The binder covers a largely hydrophobic helix and the neighboring loops on its target, a response regulator receiver domain-containing protein from Flavobacteriaceae. It is an antibody Fv, numbered sequentially along each chain rather than by an antibody scheme. All structures and outcomes here are computed predictions, untested by experiment.

Target sequence: MTPIILVDDQPIANFITKKLLEIEGYKDNVKDYTDALIALELAKSESEAIIFLDLNMPVMSGWDFLEEMKKLGLSHKTIILSSSTSKLDIEKAKQYPCVVEYIVKPLNKIKLSKISPYLKTG

Starting design: VH: QVQLVQSGAEVKKPGASVKVSCKASGYTFTGFPIHWVRQAPGQGLEWMGYINPKRGNAKYNEKFKGKATMTSDTSASTAYMELSSLRSDDTAVYYCARGGDTGPYLAYWGQGTTVTVSS VL: DIVMTQSPSTLSASVGDRVTITCKASQSVEFGFAWYQQKPGKAPKLLISDASKLQSGVPSRFSGSGSGTEFTLTISSLQPDDFATYFCQQISYEGMTFGQGTKLEIK

The two are predicted to dock like this:
Amino acid sequence: MTPIILVDDQPIANFITKKLLEIEGYKDNVKDYTDALIALELAKSESEAIIFLDLNMPVMSGWDFLEEMKKLGLSHKTIILSSSTSKLDIEKAKQYPCVVEYIVKPLNKIKLSKISPYLKTG
Amino acid sequence: QVQLVQSGAEVKKPGASVKVSCKASGYTFTGFPIHWVRQAPGQGLEWMGYINPKRGNAKYNEKFKGKATMTSDTSASTAYMELSSLRSDDTAVYYCARGGDTGPYLAYWGQGTTVTVSS
Amino acid sequence: DIVMTQSPSTLSASVGDRVTITCKASQSVEFGFAWYQQKPGKAPKLLISDASKLQSGVPSRFSGSGSGTEFTLTISSLQPDDFATYFCQQISYEGMTFGQGTKLEIK
């Protein structure tokens, strides 16, 4: 089963995403991290993963995470889940082929349904 | 045996500040956020925010932004909450609390620290 | 902000009674809901998480139910140890919000 990796320095945000995934039937093999470096180590060891990635994190931002994936040749499907509505951030996200969607927080059932085709390709 | 032990009661004058401590034991301190909850006399519970000691970042209830500052010292396994510019309506019991192993529901609580602000 | 309103504010009951406490939310509670018990001079105690999941060591006479905007706590046969104040709680992206409390008193 393809793991879903949640990367957000806010524990409550990870809790909410995990609950929404559970309600929609994706409860098995969801791993959440508040430390982006630890999440990146897991991503390196997986042949395929689906990543929910916050942008504004201390030490390693979501942008830093995407650059490290690029350097390592990792192409895991990545959904940006961020509070940023910045047009610059939305346009910057398009420069990363692994980013399949940009979702503005809060996540809800409607927004999750728009990305469900990516969750099924495991 | 997760245990949260808070500093003792404080009596302060309006305009002063106070720093309440919450010493954790029985678990890996950096593995869990420490929440702060206030209870004014005869009143309900108000969530104030948390400190994540792993990353050193805090999240505040908007009501307490600028009033409360939450920090931690990982070498002492201790969380702190500082209240500035104290007013009489800051008189309350202040609790620290930790979530359970699987979620943010507040399973472990300190004994509370009474802060009294009087002129 | 989600406002959590409990009813009744005070409930008088006798040992052995079945009691129900209600918590209404101003908008749907989608992610987390809990009940807490607090006795005078003591910290709150988590009773129920995820609306209906009884915490370890909590007597089986306690139960929780509900979803969306309406939640209930039921004590099937009230015991002397159950006289306390009860709080509901929701969890959202903004954080946590508690209800104002329901004081359960001996009749």
């Amino acid at each position: 089963m393809t793991p879903i990796i949640l990367v957000d320095d806010q524990p409550i945000a990870n809790f909410i995403t995990k609950k929404l995934l559970e309600i929609e039937g994706y409860k098995d093999n969801v791993k959440d991290y508040t430390d982006a470096l630890i999440a990146l180590e897991l991503a390196k060891s997986e042949s395929e993963a689906i990543i929910f990635l916050d942008l504004n994190m201390p030490v390693m931002s979501g942008w830093d995470f995407l650059e490290e994936m690029k350097k390592l040749g990792l192409s895991h499907k990545t959904i940006i889940l961020s509070s940023s509505t910045s047009k610059l951030d939305i346009e910057k996200a398009k420069q990363y082929p692994c980013v399949v969607e940009y979702i503005v927080k809060p996540l809800n059932k409607i927004k999750l349904s728009k990305i469900s085709p990516y969750l099924k390709t495991g | 045996q997760v245990q949260l032990v808070q500093s003792g009661a404080e009596v302060k004058k309006p305009g002063a500040s106070v720093k309440v401590s919450c010493k954790a034991s029985g678990y890996t301190f950096t593995g869990f956020p420490i929440h702060w909850v206030r209870q004014a006399p005869g009143q309900g519970l108000e969530w104030m925010g948390y400190i994540n000691p792993k990353r050193g970042n805090a999240k505040y209830n908007e009501k307490f932004k600028g009033k409360a500052t939450m920090t931690s010292d990982t070498s002492a396994s201790t969380a702190y909450m500082e209240l500035s510019s104290l007013r009489s309506d800051d008189t309350a019991v202040y609790y620290c609390a930790r979530g359970g192993d699987t979620g943010p529901y507040l399973a472990y609580w300190g004994q509370g620290t009474t802060v009294t602000v009087s002129s | 902000d989600i406002v959590m309103t409990q009813s009744p504010s005070t409930l008088s009951a006798s040992v052995g009674d079945r009691v129900t406490i209600t918590c209404k939310a101003s908008q749907s509670v989608e992610f987390g809901f809990a009940w807490y018990q607090q006795k005078p001079g003591k910290a709150p105690k988590l009773l129920i998480s995820d609306a209906s999941k009884l915490q370890s060591g909590v007597p089986s006479r306690f139960s929780g139910s509900g979803s969306g905007t309406e939640f209930t706590l039921t004590i099937s046969s009230l015991q002397p140890d159950d006289f306390a104040t009860y709080f509901c709680q929701q969890i959202s992206y903004e954080g946590m919000t508690f209800g104002q409390g329901t004081k359960l008193e001996i009749k």

Binder residues are marked VH or VL, and unmarked residues belong to the target. At the start, VH meets Asp9 through Ile12 and the region around Asp35, while VL covers Ile16, Lys19, Leu20 and the loop around Pro106. Both chains touch Phe15. Each variant is built from the best design so far and compared with it.

Problem: True or false: VH N52T, VH K54H and VL F31M together would boost affinity for the target.

Solution: False; predicted affinity goes down. In the starting design, VH Lys54 rests against Asp35, VL Phe31 covers Ile16 and Leu20, and VH Asn52 only grazes the target. The variant cannot be placed reliably, so no single mutation can be blamed.

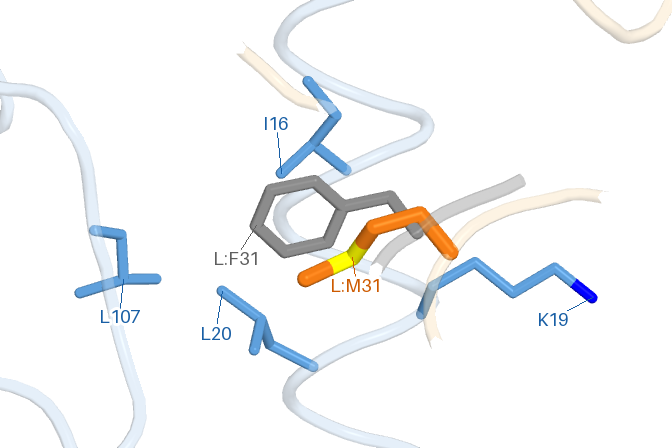
VL F31M is shown with the old side chain gray, the new one orange, and target Ile16, Lys19, Leu20 and Leu107 blue. Only one of the repeated predictions is pictured each time, with dashes for its possible hydrogen bonds; the discussion ignores those that don't recur across predictions.

Problem: What is the expected binding outcome of VH N52L, R55L and P104Q?

Solution: Probably much improved binding, and this becomes the best design so far. VH Leu52 packs against Pro11 and Thr34, which the asparagine only brushed. VH Gln104 keeps Phe15 and adds Pro11 and Ile12. VH Leu55 gives up the arginine's salt bridge to Asp35 and hydrogen bond to the Pro58 backbone. Better packing around Pro11 may outweigh those losses, though the three effects cannot be separated.

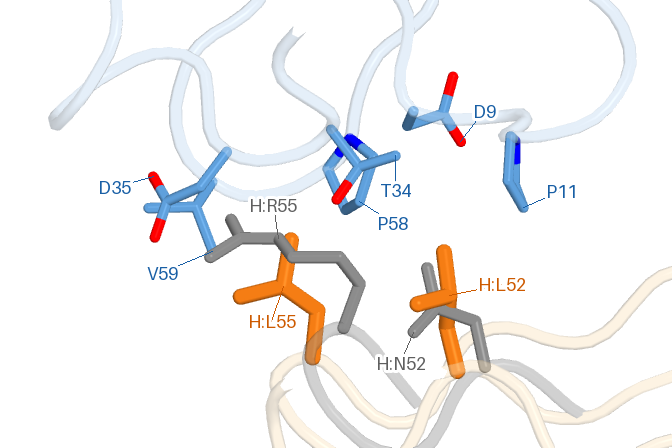
VH R55L and N52L appear with target Pro11, Thr34, Asp35 and Pro58.

Problem: With VH G103R, does the binder become less sticky toward the target?

Solution: Yes, it is predicted to be far less sticky. VH Gly103 lies at the edge of Phe15, and the arginine variant has no dependable binding geometry. A long, charged side chain may be hard to accommodate beside this hydrophobic patch.

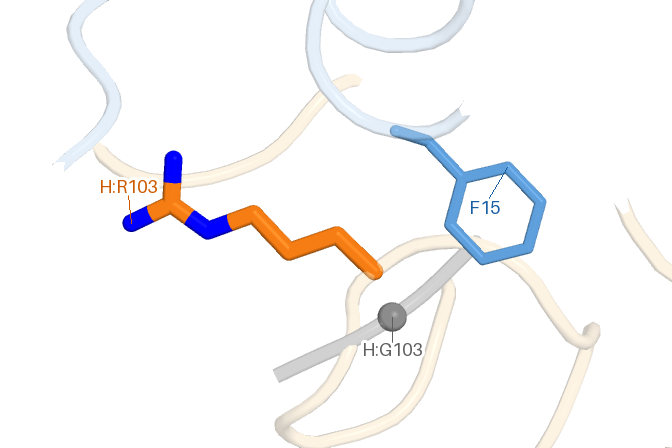
VH G103R is laid onto the earlier design's pose beside target Phe15.

Problem: Is it correct to say that the variant with VH Q104P and VL I91L outperforms the best design so far?

Solution: It is; predicted binding improves, and both mutations carry forward. The restored VH Pro104 keeps Phe15 but releases Pro11 and Ile12, while VL Leu91 meets Phe15 as the isoleucine did. These contacts do not explain the gain. Proline may stiffen its loop, or leucine may fit the ring better.

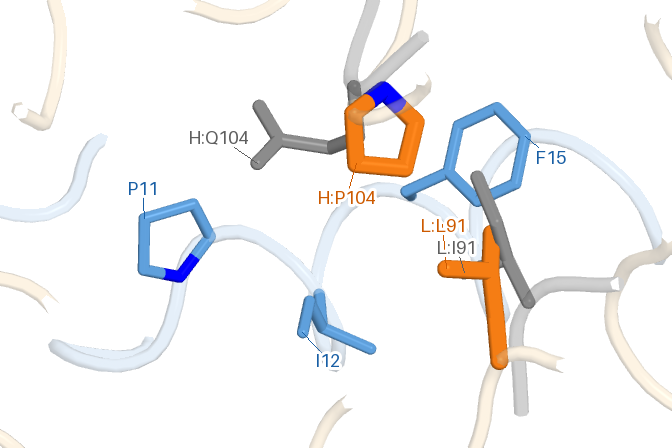
VH Q104P and VL I91L appear with target Pro11, Ile12 and Phe15.

Problem: Would VH L52N, L55R and N57V disrupt binding?

Solution: Yes, modelled binding is severely disrupted. Beforehand, VH Leu52 lies against Pro11, VH Leu55 against Asp35 and VH Asn57 against Pro58. The new contacts are uncertain, but removing both leucines plausibly costs useful nonpolar packing.

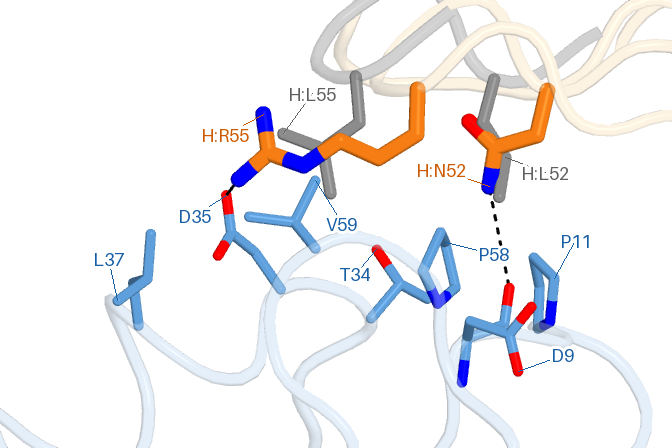
VH L55R and L52N appear with target Pro11, Thr34, Asp35 and Pro58.

Problem: In the computational model, does VL F31R tighten or loosen the complex?

Solution: It loosens the modelled complex greatly. VL Phe31 contacts Ile16 and Pro106, and no reliable arrangement emerges with arginine. Those nonpolar partners probably suit an aromatic ring better than a charge that needs water or an acidic partner.

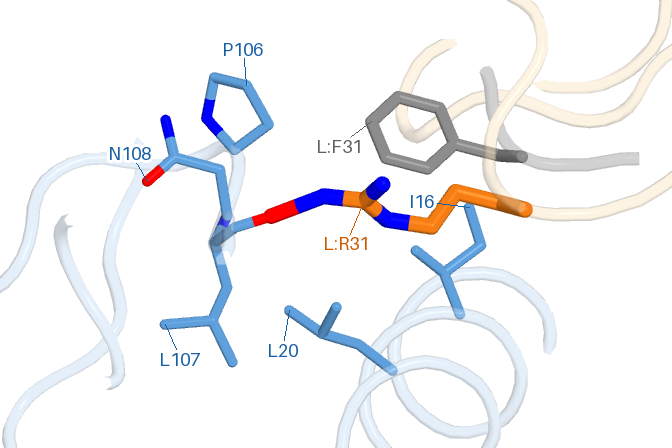
VL F31R appears with target Ile16, Leu20 and Pro106.

Problem: True or false: VL G32F would boost affinity for the target.

Solution: True; predicted affinity goes up, making this the best design so far. VL Gly32 has no steady contact, whereas VL Phe32 reaches Phe15, Ile16, Lys19 and Leu20. The ring apparently fills vacant space over the helix and shields hydrophobic surface from water. Nearby, VL Phe31 trades Ile16 for Ile23.

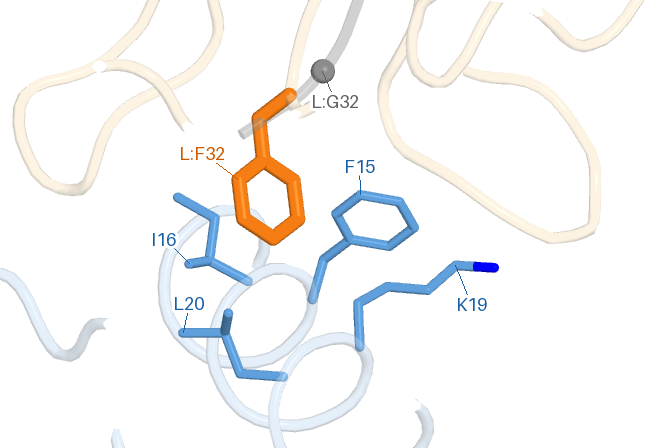
VL G32F appears with target Phe15, Ile16, Lys19 and Leu20.

Problem: What is the expected binding outcome of VH P33F, N57I and P104K?

Solution: Probably much diminished binding. VH Pro33 normally sits against Pro11 and VH Pro104 against Ile12 and Phe15, while VH Asn57 is peripheral. The variant yields no trustworthy pose. Crowding at Pro11 or a charge beside Phe15 could be responsible.

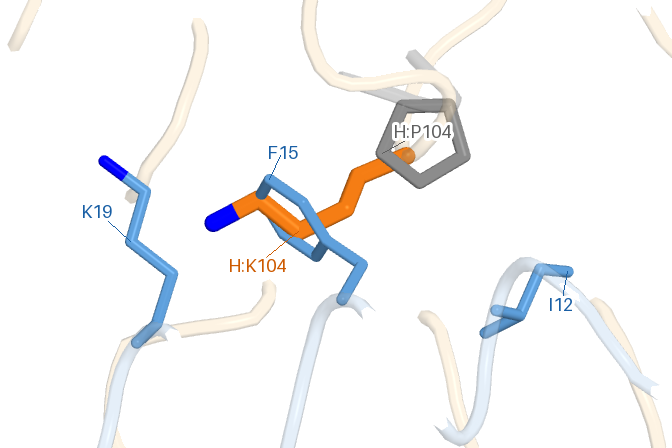
VH P104K is laid onto the earlier design's pose near target Ile12, Phe15 and Lys19.

Problem: With VH T102Y, does the binder become less sticky?

Solution: No, it is predicted to be about equally sticky, and the threonine stays. Either side chain only skims Phe15, so the added ring seems to find nothing to bury.

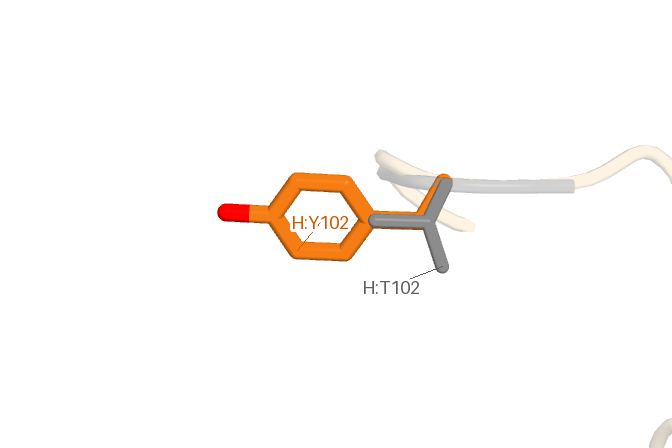
VH T102Y appears with no target residue close enough to draw.

Problem: Is it correct to say that the variant with VL F32L and L91Y outperforms the best design so far?

Solution: No; its predicted binding falls far short. Both original side chains touch Phe15, and VL Phe32 also spans Ile16, Lys19 and Leu20. The variant's placement is unresolved, but leucine may cover less of the helix, or tyrosine may crowd Phe15.

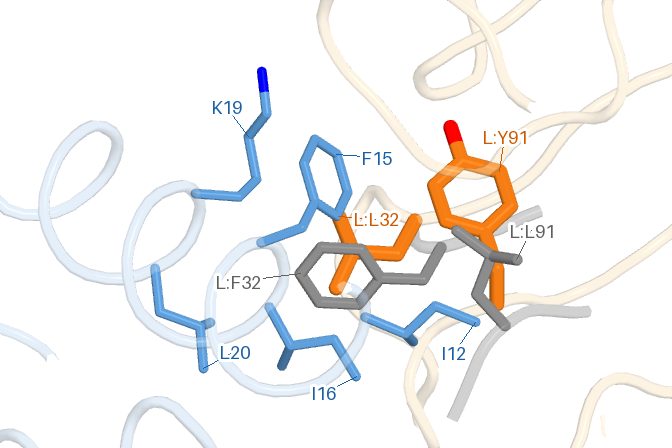
VL F32L and L91Y appear with target Ile12, Phe15, Ile16, Lys19 and Leu20.

Problem: Would VH N57D and VL S92I disrupt binding?

Solution: Yes, computed binding is badly disrupted. Neutral VH Asn57 grazes Asp9 and Pro58, whereas VH Asp57 brings a negative charge close to Asp9. VL position 92 makes only glancing contact either way, though VL Tyr93 loses its packing with Ile16 and hydrogen bond to Thr17. Repulsion is a likely contributor, but neither mutation is tested alone.

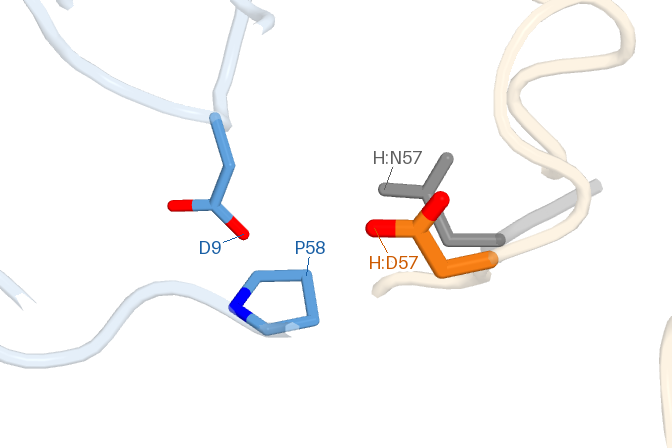
VH N57D appears with target Asp9 and Pro58.

Problem: In the model, do VH L55K and VL F32M tighten or loosen the complex?

Solution: Neither; modelled binding is about unchanged, and the pair is not kept. VH Lys55 replaces packing against Asp35 with a salt bridge. VL Met32 retains Ile16 and Leu20 but loses Phe15 and Lys19. Both mutations may be tolerated, or a gain may offset a loss.

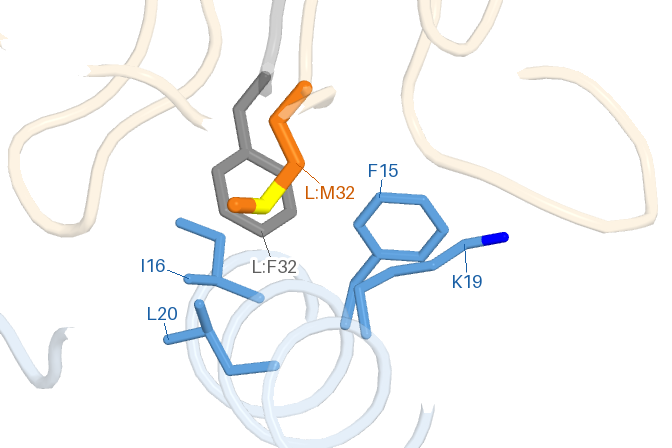
VL F32M appears with target Phe15, Ile16, Lys19 and Leu20.

Problem: True or false: VH P104V, VH Y105I and VL D50V would boost affinity.

Solution: False; predicted affinity drops sharply. VH Val104 adds Pro11 to the proline's contacts, and VH Ile105 still meets Phe15, although VL Leu91 loses it. VL Val50 touches Lys19 but cannot form the aspartate's salt bridge. Losing that charge pair, the tyrosine ring or the proline's rigidity could each matter.

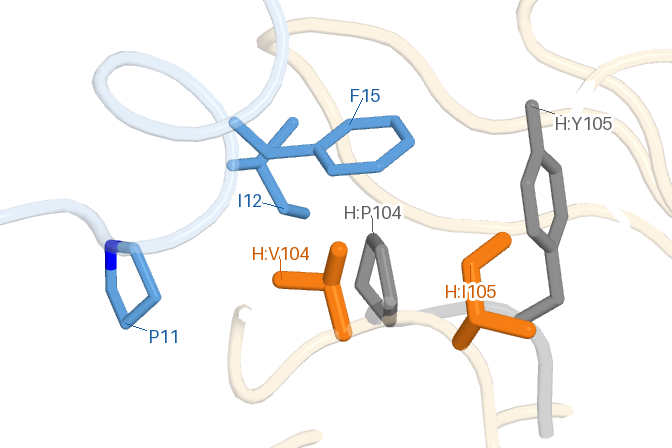
VH P104V and Y105I appear with target Pro11, Ile12 and Phe15.

Problem: What is the expected binding outcome of VH G103I and VL E30L?

Solution: Probably unchanged binding, so neither is adopted. VH Ile103 only brushes Phe15, like the glycine. VL Leu30 exchanges the glutamate's faint contacts with Asn108 and Lys109 for one with Leu20. Tolerance of isoleucine suggests that VH G103R suffers from charge or length, rather than from a strict need for glycine.

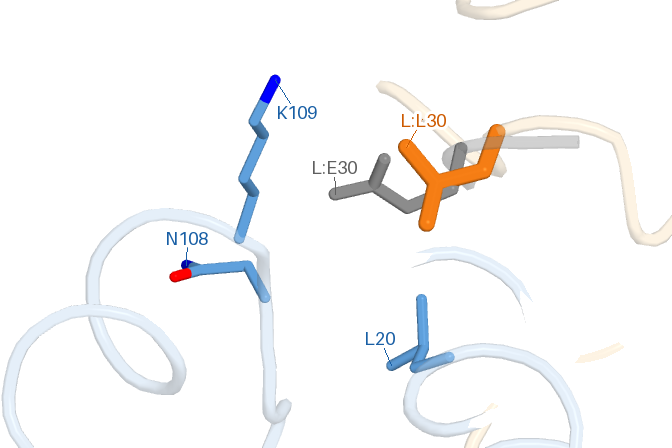
VL E30L appears with target Leu20, Asn108 and Lys109.

Problem: With VH N57V, does the binder become less sticky?

Solution: No, it is about as sticky in the model, and the asparagine stays. VH Val57 turns a light touch on Pro58 into packing, without evident benefit. This suggests that the earlier loss with VH L52N, L55R and N57V comes mainly from replacing the leucines, although the background has changed since.

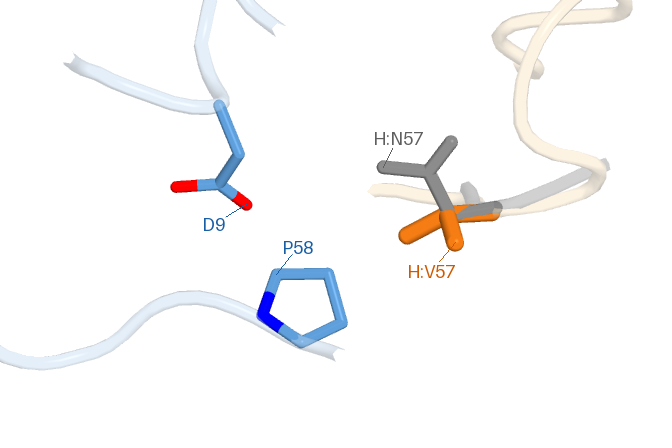
VH N57V appears with target Asp9 and Pro58.

Problem: Is it correct to say that the variant with VH H35A, VL Y93F and VL G95W outperforms the best design so far?

Solution: No; it underperforms in predicted binding. VL Tyr93 hydrogen bonds to Thr17 and nestles among Ala13, Ile16, Leu81, Lys105, Pro106 and Leu107. VL Phe93 keeps only Lys105 and Pro106. The other two mutations remove faint contacts with Ile12. The hydroxyl may help seat the ring, though those mutations could also shift the loops.

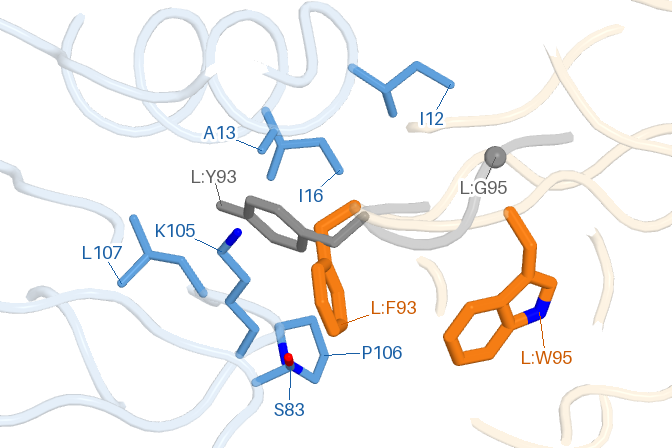
VL Y93F and G95W appear with target Ile12, Ala13, Ile16, Lys105 and Pro106.

Problem: Would VH Y105I and VL F32S disrupt binding?

Solution: Yes, predicted binding is heavily disrupted. VH Ile105 loses the tyrosine's hold on Phe15, while VL Ser32 keeps Phe15 but no longer reaches Ile16, Lys19 or Leu20. Removing both rings probably leaves the helix poorly covered.

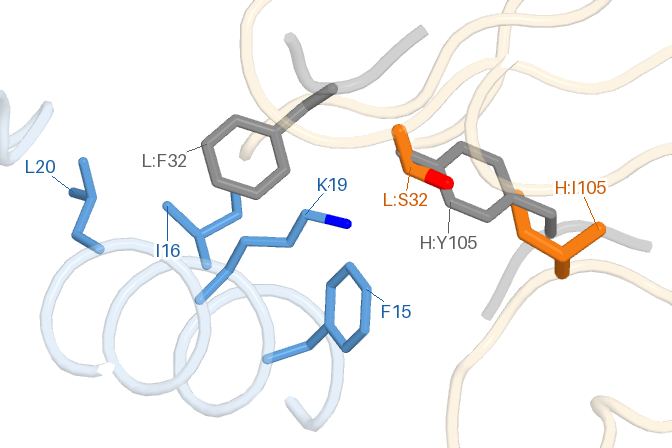
VL F32S and VH Y105I appear with target Phe15, Ile16, Lys19 and Leu20.

The best design overall carries VH N52L, VH R55L, VL G32F and VL I91L. It is predicted to bind far better than the start, with a confidently modelled interface.

Final design: VH: QVQLVQSGAEVKKPGASVKVSCKASGYTFTGFPIHWVRQAPGQGLEWMGYILPKLGNAKYNEKFKGKATMTSDTSASTAYMELSSLRSDDTAVYYCARGGDTGPYLAYWGQGTTVTVSS VL: DIVMTQSPSTLSASVGDRVTITCKASQSVEFFFAWYQQKPGKAPKLLISDASKLQSGVPSRFSGSGSGTEFTLTISSLQPDDFATYFCQQLSYEGMTFGQGTKLEIK

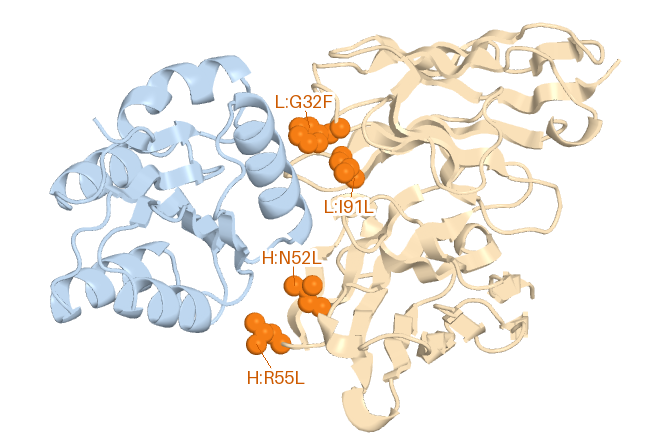
The final complex shows the target in pale blue, the binder in pale orange, and side chains that differ from the start as orange spheres.

The predictions favor close nonpolar coverage of the target from Pro11 to Ile23. VH Pro33, VH Tyr50 and VH Leu52 surround Pro11, while VH Pro104, VH Tyr105 and VL Leu91 gather around Phe15. Single mutations support phenylalanine over arginine at VL 31 and over glycine at VL 32, where methionine may also serve. The favored polar contacts, tested only in combinations, are VL Asp50 with Lys19 and VL Tyr93 with Thr17. At the margin, VH 55 appears to accept leucine or lysine, and VH 57 asparagine or valine.

The predictions argue against arginine at VL 31 or VH 103 and, less directly, against an acid beside Asp9 or trading the rings over the helix for much smaller side chains. They favor added hydrophobic bulk where it reaches the helix, as at VL 32, and show no gain where it hardly meets the target, as at VH 102.